Minibinder design against a Clostridium thermarum flavodoxin domain

The target is a flavodoxin domain-containing protein from Clostridium thermarum, and the sequence used here may be just one domain of it.

Target sequence: MGTLIIYATKYGCTERCAKSLSAKLSGKVDLLNIKNGQTPDITKYDKIIIGGSIYAGRIQKSIKDFCINNHSILRNKKLGLFICCGFAENFQQYLTNSFSKELLEAAVSKQCFGGELNLENMKFFDRLVTKMITKAVNKSDTNHKSLTPMILADNISQLAKAIEL

The starting design is a helical minibinder of 89 residues: SKNLTPQDFVNFLRDTVTSDFTEGEKEFLRELEPIAKEFLEKVRGKLDTNDEYIDEFIEFLEDKGVDYMRADYMTKIFPIFLEYMEKRN

Modelled complex:
Amino acid sequence: MGTLIIYATKYGCTERCAKSLSAKLSGKVDLLNIKNGQTPDITKYDKIIIGGSIYAGRIQKSIKDFCINNHSILRNKKLGLFICCGFAENFQQYLTNSFSKELLEAAVSKQCFGGELNLENMKFFDRLVTKMITKAVNKSDTNHKSLTPMILADNISQLAKAIEL
Amino acid sequence: SKNLTPQDFVNFLRDTVTSDFTEGEKEFLRELEPIAKEFLEKVRGKLDTNDEYIDEFIEFLEDKGVDYMRADYMTKIFPIFLEYMEKRN
């Protein structure tokens, strides 16, 4: 009886978001960083929340593999999903790329928690990536990006409310 | 299977970085280069698809303790390298 929050991080905001989410939940809440190599017994929990960091539009392989390996069990749990990323405008694409259609349909909430990014560094790196695309592959980069450099506390609260209903 | 090598990444940077890159941009790429070379040597002959390369590179960056923002942007550059290699083959 309780909630398990599964995430993957070595460094960065995903662990902080998982802890913030945990603080908004009632009852017993366990946190599991799957980068620590543990295989959790998720059958003991009635509520499961899974989230990870987005790198270049893709969720960490450890989260993806976990979802694949536990697909049938996860479909039968009260499920919440989250991602941490700095580009909220791509949120739906990132969700679709990160989780199966079946898990997305089964989840009671799917949220982007944003990130903790330095805005000046983001502009610097975005310009660098654009230069490299142009030079290396002779393409123009016309993407307009809506930067989300901060944690989105309202979205953490929305997931907490949905999982507790 | 693809057989991307550390020398391929060196060639990619040589062909891509021009005089209009700032010193800060070059410094970041100098940080990336040895990481990418080490990764490519580690996975030599073991991966078949671009998706496998990208997924394993993310794992490699996390294991090395690269902070999230720099890892995210190193991961955004790596597919550019992969596409560069496809166009040259």
């Amino acid at each position: 009886m309780g909630t398990l929050i599964i995430y993957a991080t070595k460094y960065g905001c995903t662990e902080r978001c998982a802890k913030s989410l945990s603080a908004k939940l009632s009852g017993k809440v366990d946190l599991l960083n799957i980068k620590n190599g543990q295989t959790p017994d998720i059958t003991k929990y009635d509520k499961i929340i899974i989230g990870g960091s987005i790198y270049a539009g893709r969720i960490q392989k450890s989260i993806k593999d976990f979802c694949i390996n536990n697909h049938s069990i996860l479909r039968n749990k009260k499920l919440g999903l989250f991602i941490c990323c700095g580009f909220a405008e791509n949120f739906q694409q990132y969700l679709t790329n990160s989780f199966s259609k079946e898990l997305l349909e089964a989840a009671v909430s799917k949220q982007c928690f944003g990130g903790e990014l330095n805005l000046e560094n983001m502009k610097f790196f975005d310009r660098l990536v654009t230069k490299m695309i142009t030079k290396a592959v002779n393409k123009s980069d016309t993407n307009h990006k809506s930067l989300t450099p901060m944690i989105l506390a309202d979205n953490i609260s929305q997931l907490a409310k949905a999982i507790e209903l | 299977s693809k057989n991307l090598t550390p020398q391929d990444f060196v060639n990619f940077l040589r062909d891509t970085v021009t005089s209009d890159f700032t010193e800060g941009e070059k410094e970041f790429l100098r940080e990336l280069e040895p990481i990418a070379k080490e990764f490519l040597e580690k996975v030599r002959g073991k991966l078949d698809t671009n998706d496998e390369y990208i997924d394993e590179f993310i794992e490699f960056l996390e294991d090395k303790g690269v902070d999230y923002m720099r890892a995210d942007y190193m991961t955004k550059i790596f597919p550019i390298f992969l596409e560069y290699m496809e166009k040259r083959n």

The site has two sides. On one, a helical stretch of the target exposes Phe124, Phe125, Leu128, Met132 and Ala136, bordered by Lys131 and Lys135. On the other, target Tyr55 sits in a loop near the basic Lys35 and Arg58. The binder's first two helices meet the helical stretch, its third faces the basic side, and its fourth spans both.

All structures here are predictions, and every effect on binding is computed from them rather than measured. Each mutant is built on the incumbent, the best design so far, and compared with it. Edits always refer to the binder.

The first mutant, M69I/A71I, is predicted to weaken binding. Binder Met69 lies against target Leu117, Asn121 and Phe125, whereas the shorter, branched isoleucine only grazes Glu116. Binder Ile71 meets target Tyr55 as the alanine did. The loss of reach at position 69 is a plausible cause, and the starting design stays.

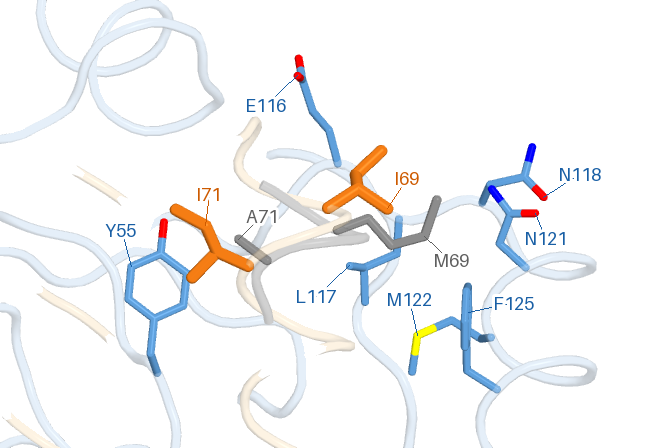
M69I and A71I near target Tyr55, Leu117, Asn121 and Phe125, with old side chains in gray, new ones in orange and target residues in blue. Throughout, dashed lines are the polar contacts of just the one model drawn; the text goes by what most predictions agree on, which may be fewer bonds.

F21K/E62W/D63W/Y73F is predicted to bind far worse. No reliable complex emerges, so only the old contacts offer clues. Binder Phe21 covers target Leu128 and Met132, and a lysine there would bring positive charge close to Lys131 and Lys135. The mutant also removes binder Glu62's salt bridge to target Lys35 and the hydroxyl with which binder Tyr73 can bond to target Asp126.

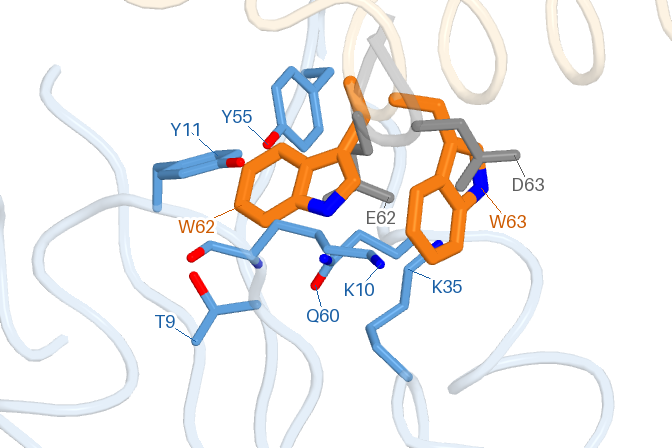
E62W and D63W overlaid on the incumbent's pose, near target Lys35, Tyr55 and Gln60.

With E25Q/E62Q/M69S/K76P, predicted binding is again far weaker, and the model finds no convincing placement. Glutamine keeps the size of binder Glu25 and Glu62 but lacks the charge that pairs them with target Lys131 and Lys35, respectively. Proline may also distort the binder's fourth helix, so charge need not be the whole explanation.

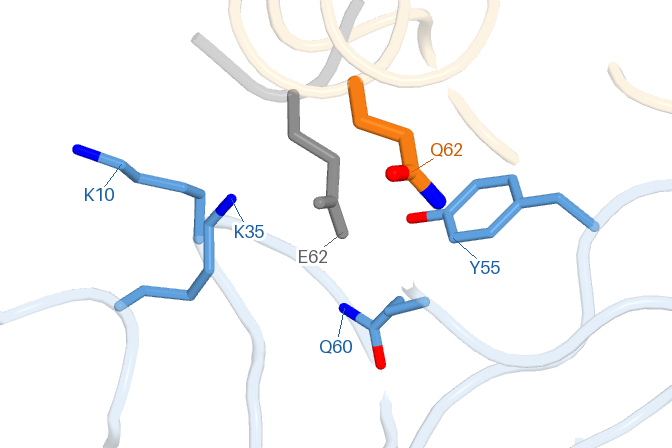
E62Q overlaid on the incumbent's pose, beside target Lys35, Tyr55 and Gln60.

E25D/E59D/E62D/K76A leaves predicted binding about unchanged. The shortened acids keep their salt bridges, binder Asp25 to target Lys131, and binder Asp59 and Asp62 to target Lys35. Asp62 trades hydrogen bonds with target Tyr55 and Gln60 for bonds to Thr9 and the Lys10 backbone, while binder Ala76 makes little contact. Charge seems to matter more than length for these acids. The edits are not kept.

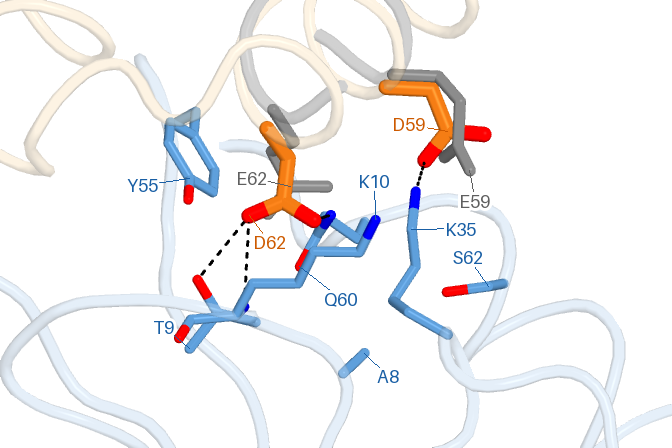
E62D and E59D among target Thr9, Lys10, Lys35, Tyr55 and Gln60.

K37T/E59D/M69E/D72N is predicted to strengthen binding. Binder Glu69 still reaches target Leu117 and Asn121, and adds hydrogen bonds to Asn121 and the Asn118 backbone that methionine did not make. Binder Asp59 keeps the bridge to target Lys35, binder Asn72 keeps the bond to the target's Ala56 backbone, and position 37 stays clear of the interface. The new bonds at position 69 are the likeliest source of the gain, though that edit is not tested alone. This mutant becomes the incumbent.

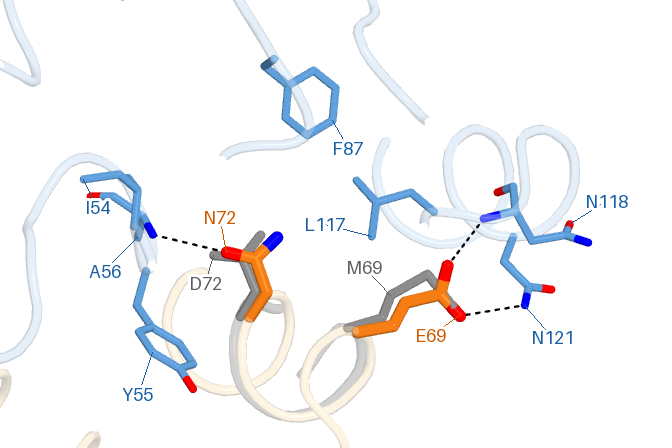
M69E and D72N with target Ala56, Leu117, Asn118 and Asn121.

For T16V/E56Y/K87M/N89Q, the prediction is weaker binding. Binder Val16 keeps threonine's contacts with target Met132 and Ala136 and adds Lys135, binder Met87 still touches target Val137, and positions 56 and 89 make no lasting contact. Elsewhere, binder Asp51 and Ile54 lose target Arg58, although binder Asp59 picks it up. The contacts give no clear explanation, and the edits are dropped.

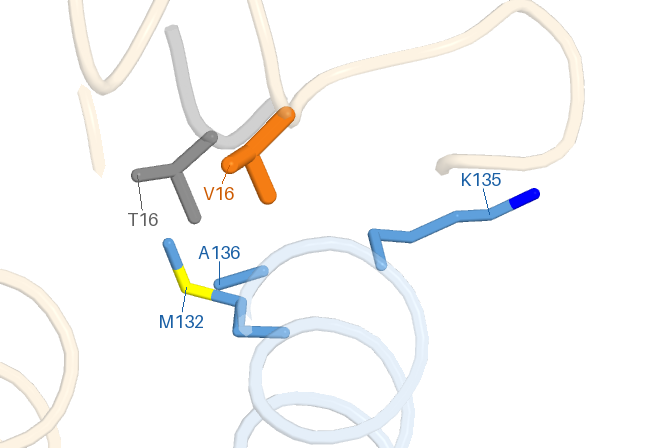
T16V beside target Met132, Lys135 and Ala136.

G24Y/D63Q is predicted to bind worse. Binder Tyr24 rests against target Phe124, which glycine hardly reached, but binder Gln63 gives up the salt bridge that Asp63 makes with target Lys35 in the incumbent. The added aromatic contact may not make up for the lost charge, and the incumbent stays.

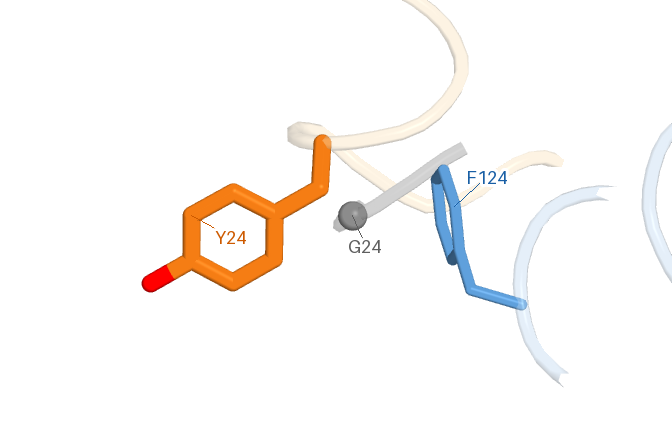
G24Y next to target Phe124.

T75A/Y84W is predicted to bind better. Binder Ala75 gives up threonine's contact with target Tyr55, and binder Trp84 lies against target Ala136 as the tyrosine did. Binder Glu69 also gains contact with target Phe125. The larger ring may cover the end of the target helix more fully, or alanine may favor the binder's helix, but the contacts do not settle it. Both edits are carried forward.

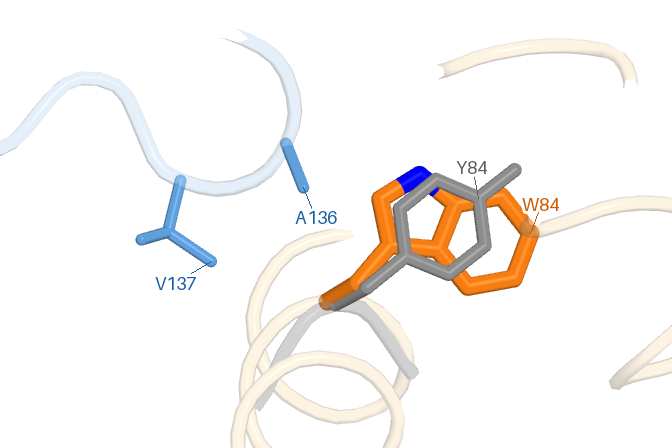
Y84W near target Ala136 and Val137.

The pair E62N/I80V is predicted to weaken binding. Binder Asn62 still hydrogen-bonds to target Tyr55 but loses Gln60 and the salt bridge to Lys35. Binder Val80 keeps target Met132 and Ile133, though binder Ile77 loses Met132. Since the similarly sized aspartate was tolerated at position 62, the missing charge is a reasonable suspect. Neither edit is kept.

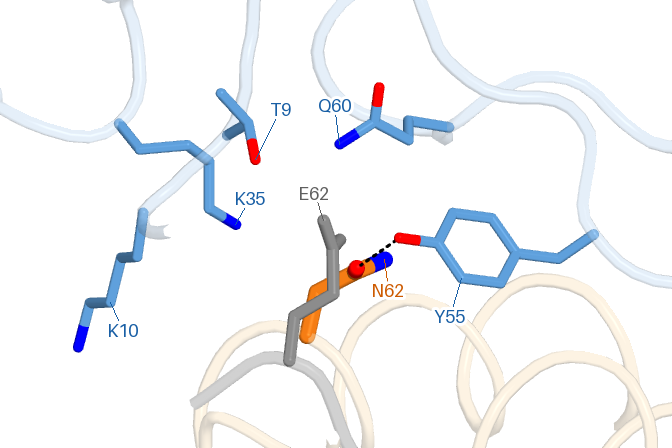
E62N with target Lys35, Tyr55 and Gln60.

Predicted binding also weakens with L13I/E25M/D51E/Y68F. Without a hydroxyl, binder Phe68 stays against target Tyr55 and Leu117 but cannot bond to the target's Ile54 backbone. Binder Met25 spreads along the target helix yet forfeits the salt bridge to Lys131, which binder Asp20 takes up. Binder Glu51 loses aspartate's bridge to target Arg58, and position 13 remains marginal. The polar losses probably add up, and the incumbent is unchanged.

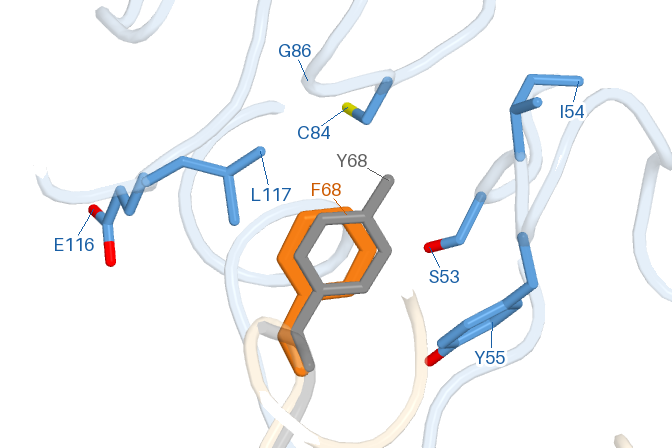
Y68F among target Ser53, Ile54, Tyr55 and Leu117.

Y68R/E83D is predicted to weaken binding greatly. Binder Arg68 bonds to the backbone of target Ile54 and Cys84 but loses the ring's contact with Leu117. Binder Asp83 falls short of target Lys139, the glutamate's salt-bridge partner. Together with the previous mutant, this suggests that position 68 benefits from both ring and hydroxyl, although other edits cloud both tests.

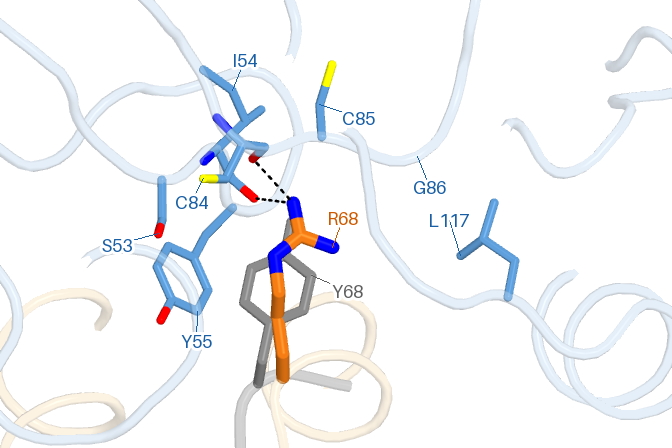
Y68R among target Ile54, Tyr55, Cys84 and Leu117.

I58R/D59E/E69I/Y73F is predicted to bind far worse. Binder Arg58 loses isoleucine's contacts with target Tyr55 and the target's own Arg58, which also parts from binder Asp51 and Asp55, perhaps because the arginines repel each other. Binder Glu59 no longer bridges to target Lys35. Binder Ile69 loses the hydrogen bonds to target Asn118 and Asn121, and binder Phe73 gains nonpolar contacts but loses the bond to target Asp126. No single edit can be assigned the loss.

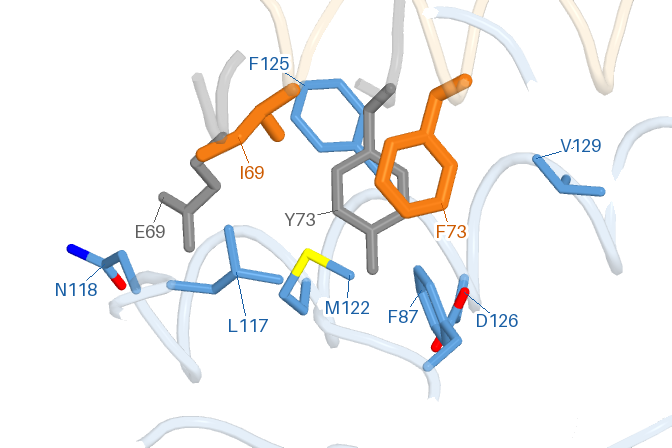
Y73F and E69I near target Leu117, Asn118, Met122, Phe125 and Asp126.

E62A/I77D brings a large drop in predicted binding, with no dependable model of the complex. Alanine removes binder Glu62's links to target Lys35, Tyr55 and Gln60. Aspartate puts a charge where binder Ile77 meets target Met132, a nonpolar setting likely to make that charge costly.

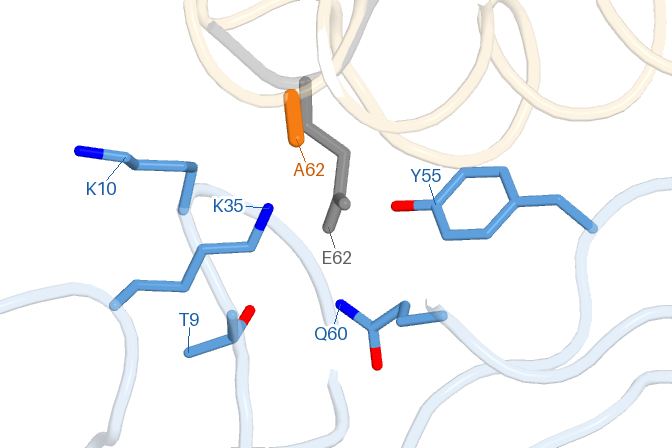
E62A overlaid on the incumbent's pose, beside target Lys35, Tyr55 and Gln60.

T16V/F28V/D51E/I54A is likewise predicted to bind far worse, and its placement is uncertain. Binder Phe28 normally covers target Phe125 and Leu128, and binder Ile54 lies along target Arg58, so shrinking both could leave gaps on each side of the site. T16V and D51E have each already appeared in a mutant with weaker predicted binding and may contribute.

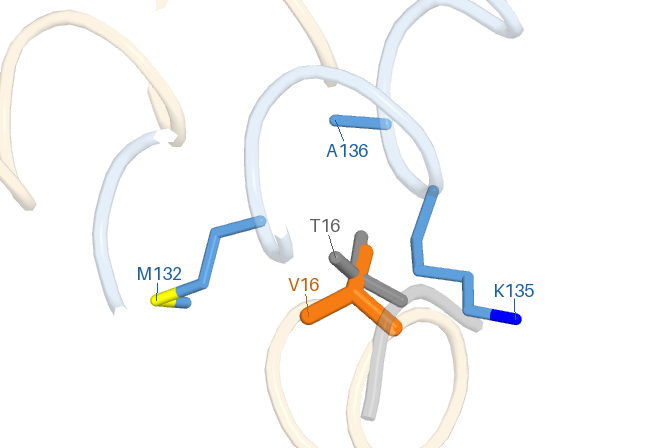
T16V near target Met132, Lys135 and Ala136.

With D20S/A71L, binding is predicted to weaken sharply, again without a trustworthy complex. Serine cannot replace binder Asp20's salt bridge to target Lys135. Leucine may crowd target Tyr55 where binder Ala71 fits, which would agree with the earlier result for the mutant carrying A71I.

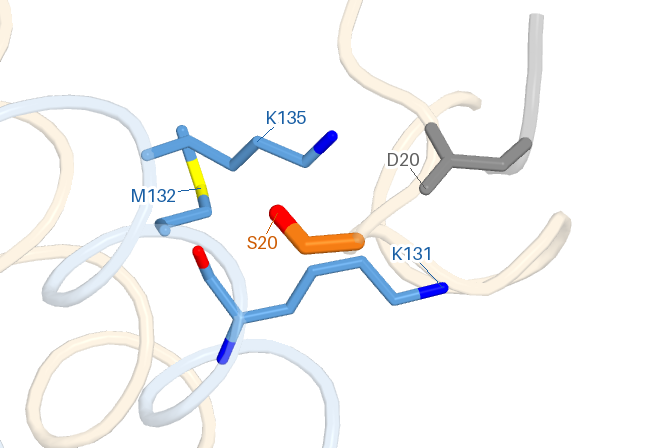
D20S overlaid on the incumbent's pose, near target Lys131, Met132 and Lys135.

I54V/P79I is predicted to strengthen binding. Binder Val54 keeps its contact with target Arg58, and binder Ile79 just brushes target Ala56. Elsewhere, binder Asp55 gains a salt bridge to target Lys64, and binder Tyr73 and Ile77 gain target Val129 and Leu128, respectively. Removing a proline may let the fourth helix sit more closely, though the two edits cannot be separated. Both are kept.

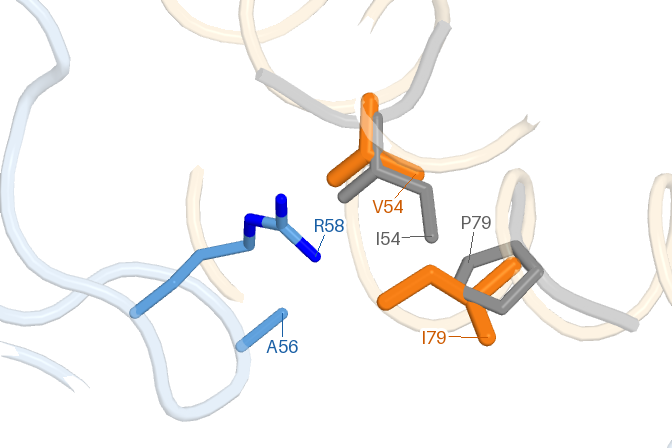
I54V and P79I with target Ala56 and Arg58.

This mutant is the best design overall. It carries K37T/I54V/E59D/M69E/D72N/T75A/P79I/Y84W, has a confidently modelled interface, and is predicted to bind far better than the starting design.

Final sequence: SKNLTPQDFVNFLRDTVTSDFTEGEKEFLRELEPIATEFLEKVRGKLDTNDEYVDEFIDFLEDKGVDYERANYMAKIFIIFLEWMEKRN

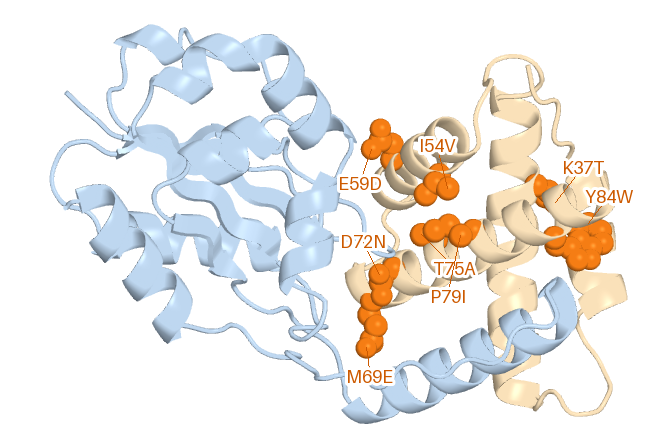
The final complex, with the target in pale blue, the binder in pale orange and side chains that differ from the start as orange spheres.

The predictions favor nonpolar coverage of the target's helical stretch, with acids facing the basic residues around the site, though all the evidence comes from combined edits. Binder Phe21, Phe28, Ile77 and Ile80 cover the strip from target Phe125 to Ile133, and Trp84 meets Ala136. Favored acids sit at binder positions 20 and 25 for target Lys135 and Lys131, at 51 and 55 for Arg58, and at 59 and 62 for Lys35. Either acid appears acceptable at 25, 59 and 62, while aspartate is preferred at 51.

In the middle of the site, the models favor binder side chains that combine close contact with hydrogen bonding: Tyr68 to the target's Ile54 backbone, Glu69 to Asn118 and Asn121, and Tyr73 to Asp126. They also favor a small residue at binder position 71 and a fourth helix free of proline. They argue against neutralizing the acids, especially at 62, removing the hydroxyls at 68 and 73, shrinking Phe28, or placing charge at the binder's nonpolar positions 21, 58 and 77.